Designing a minibinder against a bacterial solute-binding protein

The target is a bacterial solute-binding protein family 5 domain-containing protein.

Target sequence: MKQDKSINLMEMPGLNVGYLSYNVQKKPLDDVKVRQALTYAVNKDAIIKAVYQGAGVSAKNLIPPTMWGYNDDVQDYTYDPEKAKALLKEAGLEKGFSIDLWAMPVQRPYNPNARRMAEMIQADWAKVGVQAKIVTYEWGEYLKRAKDGEHQTVMMGWTVGDNGDPDNFFATLFSCAASEQGSNYSKWCYKPFEDLIQPARATDDHNKRVELYKQAQVVMHDQAPALIIAHSTVFEPVRKEVKGYVVDPLGKHHFENVSIE

Starting binder sequence: MRRFTEEEIEEMTELLRKLARLLVGFGDDNDAQFVRRFLRFLKRYGAAGPAQIEELRQIAESWKDQPKNAEMRRVTRRLLEIINR

The predicted pose of the binder on its target:
């Protein structure tokens, strides 16, 4: 990189997401109001500052803003503990409840410190009457138990597949099929969402795919099957002589003519 | 871009095939997806960029001490030896 004066480093959100899945098969997480309350209770800006230390941005949607189909019109949950308390009261949980919060035992591209993030979420939830027990397992066991649905809440994340297609995020992580035999750790099978992402998979009409994925992001925001937390920031080399060049957010894995520093 | 020798490519090809299968077996579909992509690029170009090598390193580090699967430990530790040259 530094051997070639024609290269600049650009900072941008990576094609990844870190999130906390709510297992909707476990009470009280089957109640949308509870999931929304748990989401309003968390100070994501504080998490980004303390855990990512300049190498992440707060996320509002499952897919990163550098991916086609991103819905910029979605308005993220704000940090609002009073709203969280009101929603818990409406759900009959004014006196609070206890819940497990599973944290990854290893660093991931989308989460540099799961334990610290879990401790911050635990502290925020405590302020609204939710007592979280932080649970971890060895990484292989963590994944196996999460696929089996043993968790109430589980920290996870995802890095994009080959072509930067939103399907790689939406279908893999939140489809009905994936709730049964896959990586949908929310165990969420929601027909209004399914009825958007399946037609999007079935057509090659790009404009229609964009529209369907934008609608899917609204449904997911409103239903809150997960707390969407962060996209880790990446730095990509960009050749100076290429006018109009946009850093390839698809994560293509090659360098041309770069010597190692 | 790091270029690998023919011997490294042959060995890494077998190691990466095993790693992808092992990762699927453990339910680590995201890492399996990355490993398969890395392998396709390695076979086509005989090379990988620093970001791709770093991500492969992170995956291997996450699994190198897996307590219940000796093949996983052997595969990830050998991959680390090669990519850390």
């Amino acid at each position: 990189m530094k051997q070639d004066k024609s290269i600049n480093l650009m900072e941008m959100p990576g094609l990844n997401v870190g999130y906390l899945s709510y297992n909707v098969q476990k009470k009280p997480l089957d109640d949308v109001k509870v999931r929304q309350a748990l989401t309003y209770a968390v100070n994501k800006d504080a998490i980004i500052k303390a855990v990512y230390q300049g190498a992440g941005v707060s996320a509002k949607n499952l897919i990163p803003p550098t991916m086609w189909g991103y819905n910029d019109d979605v308005q993220d949950y704000t940090y609002d503990p009073e709203k969280a308390k009101a929603l818990l009261k409406e759900a009959g949980l004014e006196k609070g409840f206890s819940i497990d919060l599973w944290a990854m035992p290893v660093q991931r591209p989308y989460n540099p410190n799961a334990r610290r993030m879990a401790e911050m979420i635990q502290a925020d939830w405590a302020k609204v009457g939710v007592q979280a027990k932080i649970v971890t397992y060895e990484w292989g066991e963590y994944l196996k138990r999460a696929k089996d649905g043993e968790h109430q809440t589980v920290m996870m994340g995802w890095t994009v597949g080959d072509n930067g297609d939103p399907d790689n995020f939406f279908a893999t992580l939140f489809s009905c099929a994936a709730s049964e035999q896959g990586s949908n750790y929310s165990k969420w099978c929601y027909k209004p969402f399914e009825d958007l992402i399946q037609p999007a998979r079935a057509t090659d009409d790009h404009n229609k795919r964009v529209e369907l994925y934008k609608q899917a992001q609204v449904v997911m925001h409103d239903q809150a099957p997960a707390l969407i937390i962060a996209h880790s920031t990446v730095f990509e080399p960009v050749r100076k002589e290429v006018k109009g060049y946009v850093v390839d957010p698809l994560g293509k894995h090659h360098f041309e003519n770069v010597s190692i520093e | 871009m790091r270029r690998f020798t023919e011997e490294e490519i042959e060995e890494m090809t077998e190691l990466l095939r095993k790693l992808a299968r092992l990762l699927v077996g453990f339910g680590d579909d995201n890492d399996a997806q990355f490993v398969r992509r890395f392998l396709r690029f390695l076979k086509r170009y005989g090379a990988a960029g620093p970001a791709q090598i770093e991500e492969l390193r992170q995956i291997a580090e996450s699994w190198k001490d897996q307590p219940k699967n000796a093949e996983m430990r052997r595969v990830t530790r050998r991959l680390l030896e090669i990519i850390n040259r």

Every structure and change in binding described here is predicted by computation, not measured.

1. Q: What happens when the starting binder takes the edits R37Y and R40F, both in helix 2? A: Predicted affinity falls sharply. Binder Arg37 normally hydrogen-bonds to target His253 and the backbone of Val160 and Gly161, while binder Arg40 forms a salt bridge with target Asp162. The aromatic version cannot be placed reliably on the target. Losing both positive charges near an aspartate may be the cause.

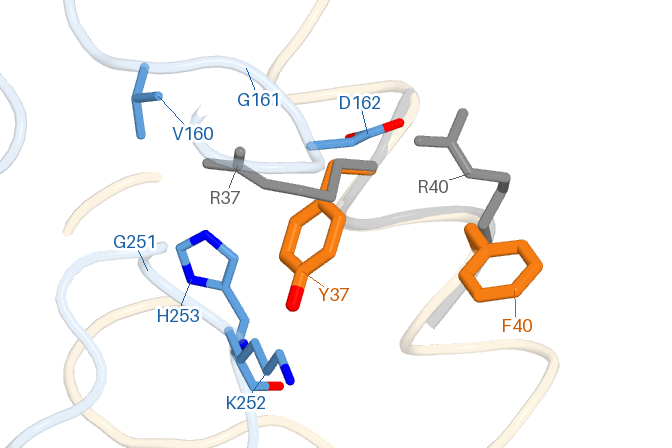
R37Y and R40F overlaid on the earlier pose, with old side chains gray, new ones orange, and target residues, including Asp162 and His253, blue. Only one of the repeated predictions is pictured each time, with dashes for its possible hydrogen bonds; the description keeps to bonds found in a majority of the models.

2. Q: How does R40N fare alongside Q52Y in helix 3? A: Predicted binding is essentially unchanged, so the start remains the running best. The binder shifts, Asn40 gives up the bridge to target Asp162, and position 52 grazes target Lys252 instead of His254. That bridge appears dispensable here.

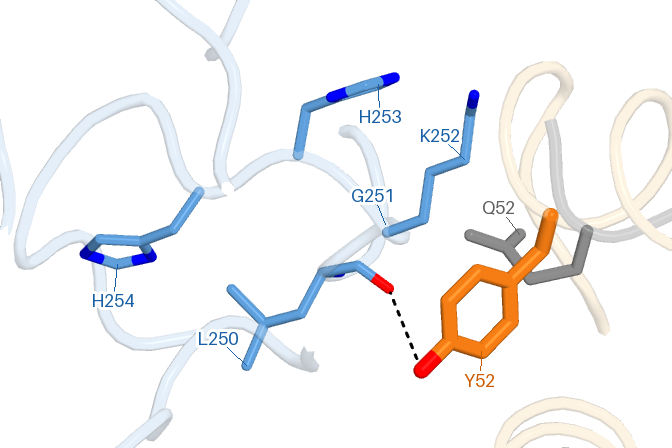
Q52Y near target Lys252, His253 and His254.

3. Q: What about D31E and R40Q, both in helix 2? A: Predicted binding is greatly reduced. The original residues pair with target Arg108 and Asp162, respectively, and no dependable complex emerges without them. Since design 2 tolerates losing Arg40, suspicion falls on Glu31, which keeps the charge but may be too long.

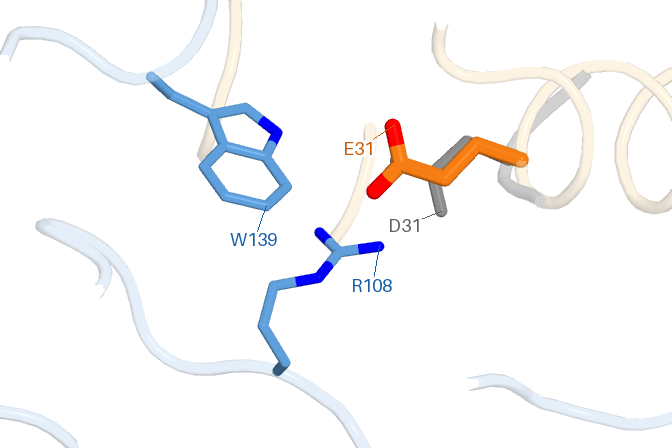
D31E overlaid on the earlier pose, beside target Arg108 and Trp139.

4. Q: And if D31E comes with R37F? A: Predicted affinity drops steeply again. The edits replace the binder's partners for target Arg108 and the Val160–Gly161 backbone, and the new arrangement is too uncertain to interpret. Either edit could be responsible.

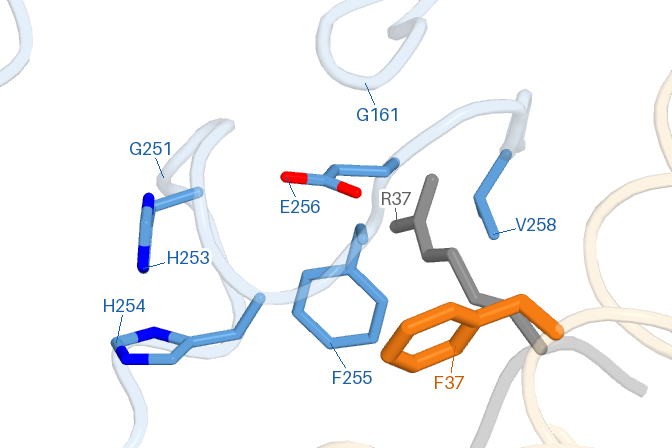
R37F near target Gly161, His253 and Val258.

5. Q: What follows from removing two negative charges in helix 2 with D29L and D31S? A: Predicted binding stays about level, and neither edit is kept. Binder Leu29 loses the salt bridge to target Lys147, but Ser31 holds target Arg108 through a hydrogen bond as the binder repositions. A small hydroxyl can apparently stand in for this aspartate.

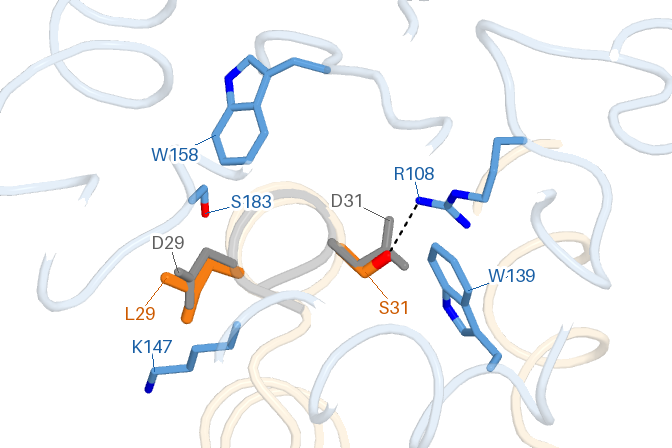
D31S and D29L with target Arg108, Trp139 and Lys147.

6. Q: What do E55R and Q58M do in helix 3? A: Predicted affinity rises, making this the running best. The old residues only skim the target, whereas Arg55 lies against target Pro109 and Thr159, and Met58 against target Gln107 and Pro109. Binder Arg37 also gains a salt bridge to target Asp162. Closer packing plausibly helps offset both the loss of backbone hydrogen bonds from helix 2 and the like charge Arg55 brings near target Arg108.

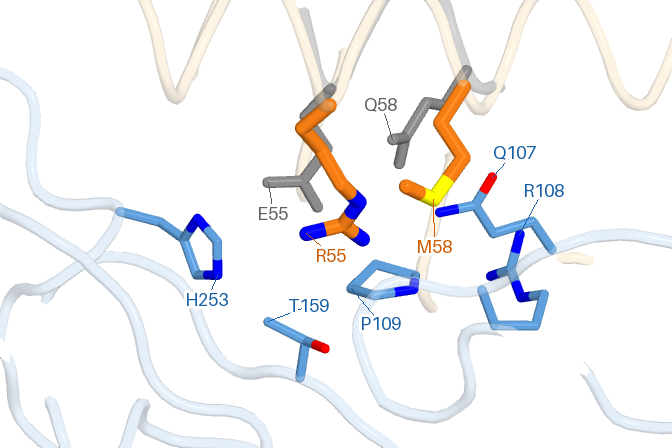
E55R and Q58M with target Gln107, Arg108, Pro109 and Thr159.

7. Q: What comes of adding D29Y and the loop edit G49S? A: Predicted binding is improved, and both edits carry forward. Binder Tyr29 replaces the salt bridge to target Lys147 with a hydrogen bond, while the binder shifts and its Arg37 loses the bridge to target Asp162. Position 49 makes no lasting contact either way. Tyrosine, offering both a broad ring and a hydroxyl, is the likelier contributor, though it is not tested alone.

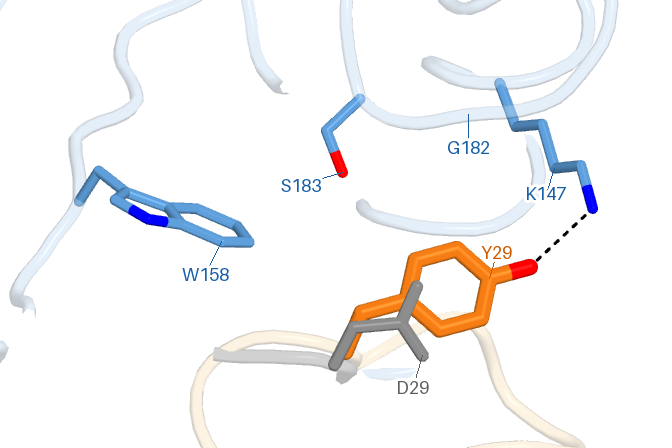
D29Y with target Lys147, Trp158 and Gly182.

8. Q: How does the running best respond to D31N with A51I in helix 3? A: Predicted affinity falls a long way, and the model finds no convincing complex. Asn31 removes the charge that pairs with target Arg108, while Ile51 enlarges a residue with no stable target contact. Neutral serine is tolerated in design 5, so charge loss alone seems an incomplete explanation.

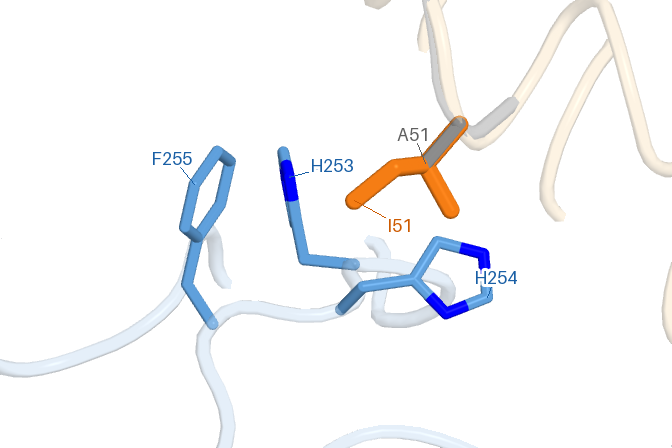
A51I overlaid on the earlier pose, near target His253, His254 and Phe255.

9. Q: Suppose F26Y in helix 1 accompanies the reversal M58Q? A: Predicted binding is reduced. In a shifted complex, binder Tyr26 rests on target Gly140, which phenylalanine only brushes, but Gln58 gives up methionine's packing across target Gln107, Arg108 and Pro109. Together with design 6, this suggests that the loop suits methionine better than a polar amide.

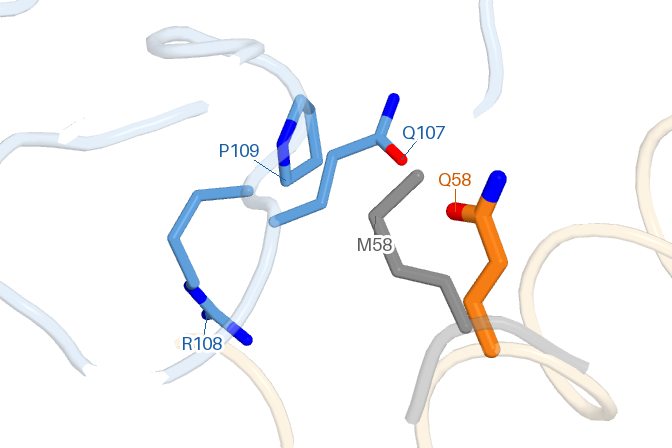
M58Q beside target Gln107, Arg108 and Pro109.

10. Q: Where do F34V in helix 2 and Q66E in a loop lead? A: Predicted affinity falls. Neither residue at binder position 34 engages the target steadily, and position 66 trades a faint touch on target Glu138 for one on Gly140. The binder moves and even gains contacts through its Arg37 and Ser62, so the contacts do not explain the decline.

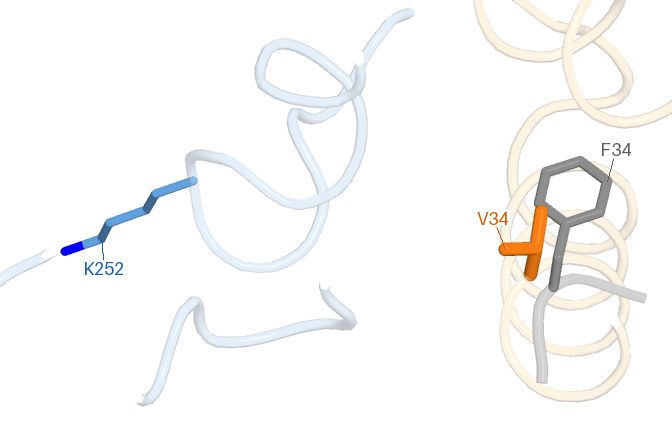
F34V with target Lys252.

11. Q: What is the effect of F26R with M58L? A: The loss in predicted binding is large, leaving no trustworthy placement. Arg26 puts a charge where phenylalanine lightly meets target Gly140 and Leu143. Branched Leu58 may follow the target's Gln107–Pro109 loop less well than flexible methionine. The two effects cannot be separated.

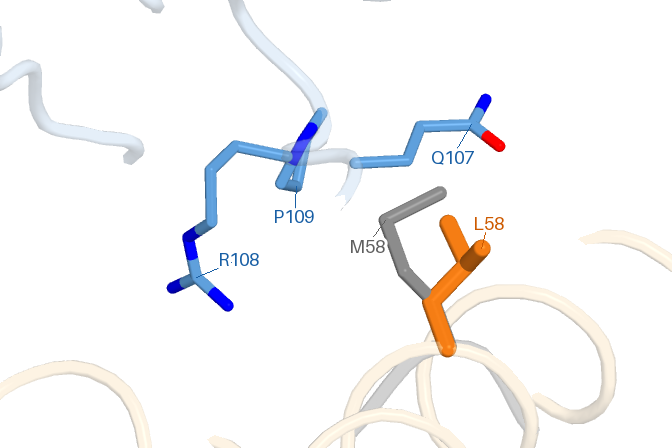
M58L overlaid on the earlier pose, beside target Gln107, Arg108 and Pro109.

12. Q: How about the loop edit G27L with Q33N in helix 2? A: Predicted affinity is far lower, and the bound arrangement is unresolved. Binder Gly27 only grazes target Leu143 and Tyr185, as Gln33 now does target Thr159 and Asn168, so lost contacts explain little. The binder's loop may need glycine's flexibility, or asparagine may lack reach.

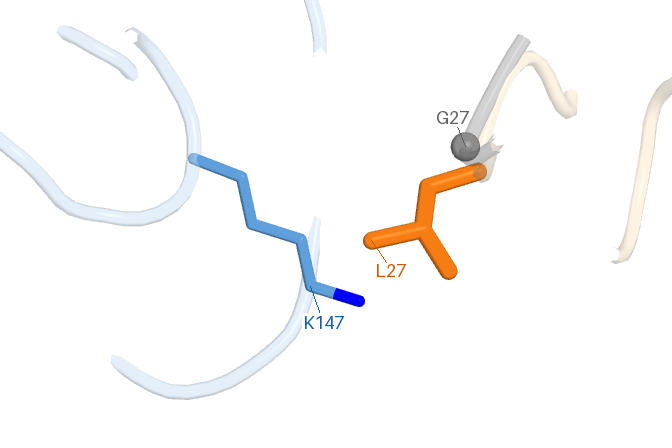
G27L overlaid on the earlier pose, near target Lys147.

13. Q: What do R37L and F41W bring to helix 2? A: Predicted binding is about the same, and the running best stands. Although the binder shifts, Leu37 sits against target Gly161 just as arginine does, and position 41 stays without a steady partner. By this stage, position 37 seems not to need a charge.

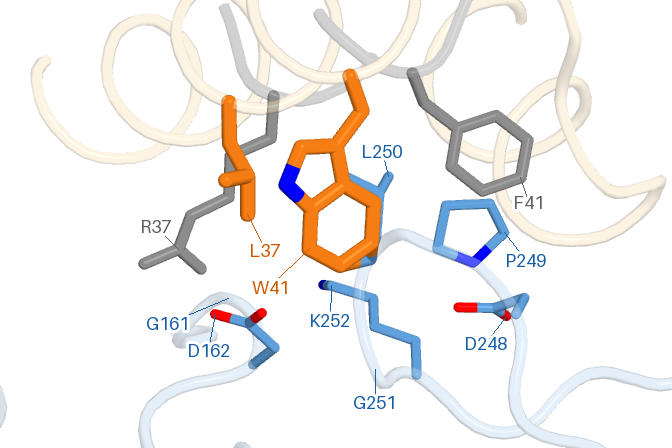
R37L and F41W near target Gly161, Asp162 and Leu250.

14. Q: What if R37M is paired with I9L in helix 1? A: Predicted affinity rises, giving a new running best. Binder Met37 keeps the contact with target Gly161 and extends to Asp162 and Val258. As the binder resettles, its Gln33 regains hydrogen bonds to target Asn168 and the Thr159 backbone. Position 9 has no regular target contact, so methionine's long, flexible chain is the more likely cause, although Leu9 could act through the fold.

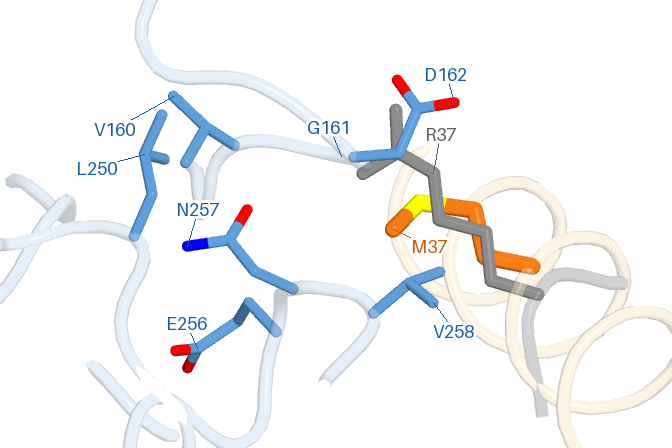
R37M with target Gly161, Asp162 and Val258.

15. Q: How does M37L fare with S62R in helix 3? A: Predicted binding is much reduced, with no reliable structure to inspect. The edits replace Met37, with its reach to target Val258, and the small Ser62 lying against target Val106. Because leucine is tolerated in design 13, crowding by Arg62 is a reasonable but unproven explanation.

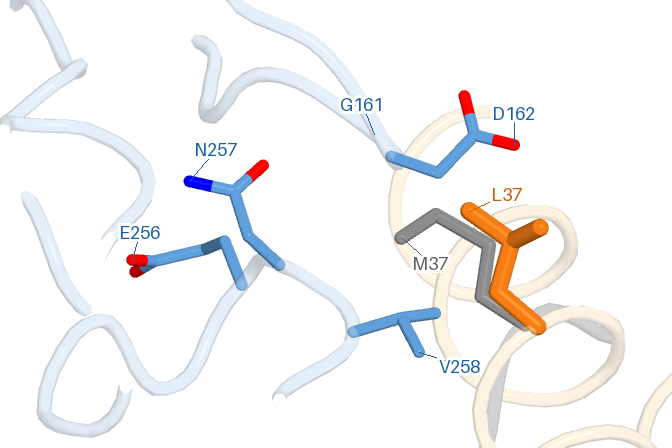
M37L overlaid on the earlier pose, near target Gly161, Asp162 and Val258.

16. Q: What results from two histidines, Q33H and Q52H? A: Predicted affinity falls heavily. The binder moves, and His33 merely brushes target Gly161, losing glutamine's hydrogen bonds to target Thr159 and Asn168. His52 loses only a slight touch on target Phe255, which points toward position 33 as the main cost.

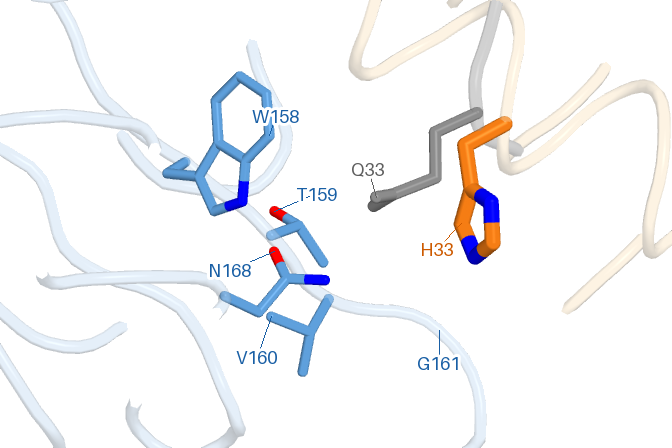
Q33H with target Thr159, Gly161 and Asn168.

The overall best is design 14, which carries I9L, D29Y, R37M, G49S, E55R and Q58M. Its interface is modelled with confidence, and its predicted binding is greatly improved over the start.

Final binder sequence: MRRFTEEELEEMTELLRKLARLLVGFGDYNDAQFVRMFLRFLKRYGAASPAQIERLRMIAESWKDQPKNAEMRRVTRRLLEIINR

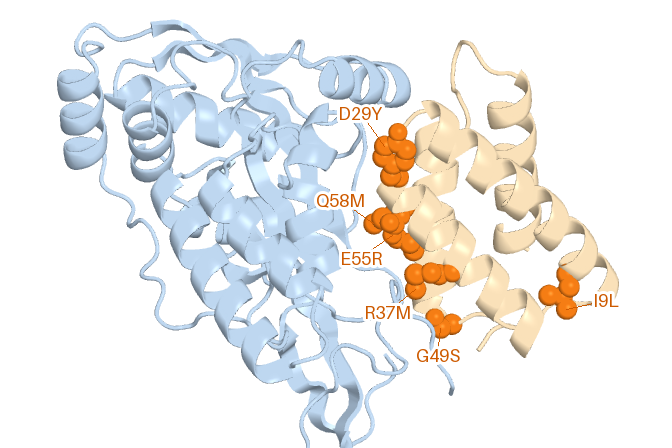
The final complex, with the target pale blue, the binder pale orange and side chains that differ from the start as orange spheres.

What does this target want from a binder? Along binder helix 2, the predictions favor polar side chains of suitable reach: Tyr29 for target Lys147, Asn30 for target Thr159, Asp31 for target Arg108, and Gln33 for target Thr159 and Asn168. Binder Arg40 pairs with target Asp162 but looks replaceable.

For packing, they favor flexible methionines at binder position 37, against target Gly161, Asp162 and Val258, and at position 58, against target Gln107 through Pro109, with binder Arg55 alongside. Binder Asp28 and Trp63 meet target Trp139 and Leu143, though neither is tested.

The predictions disfavor designs with aromatic rings at binder position 37, glutamate or asparagine at 31, asparagine or histidine at 33, or bulky replacements for Gly27 and Ser62. Since every design combines two edits, each of these single-position preferences remains an inference.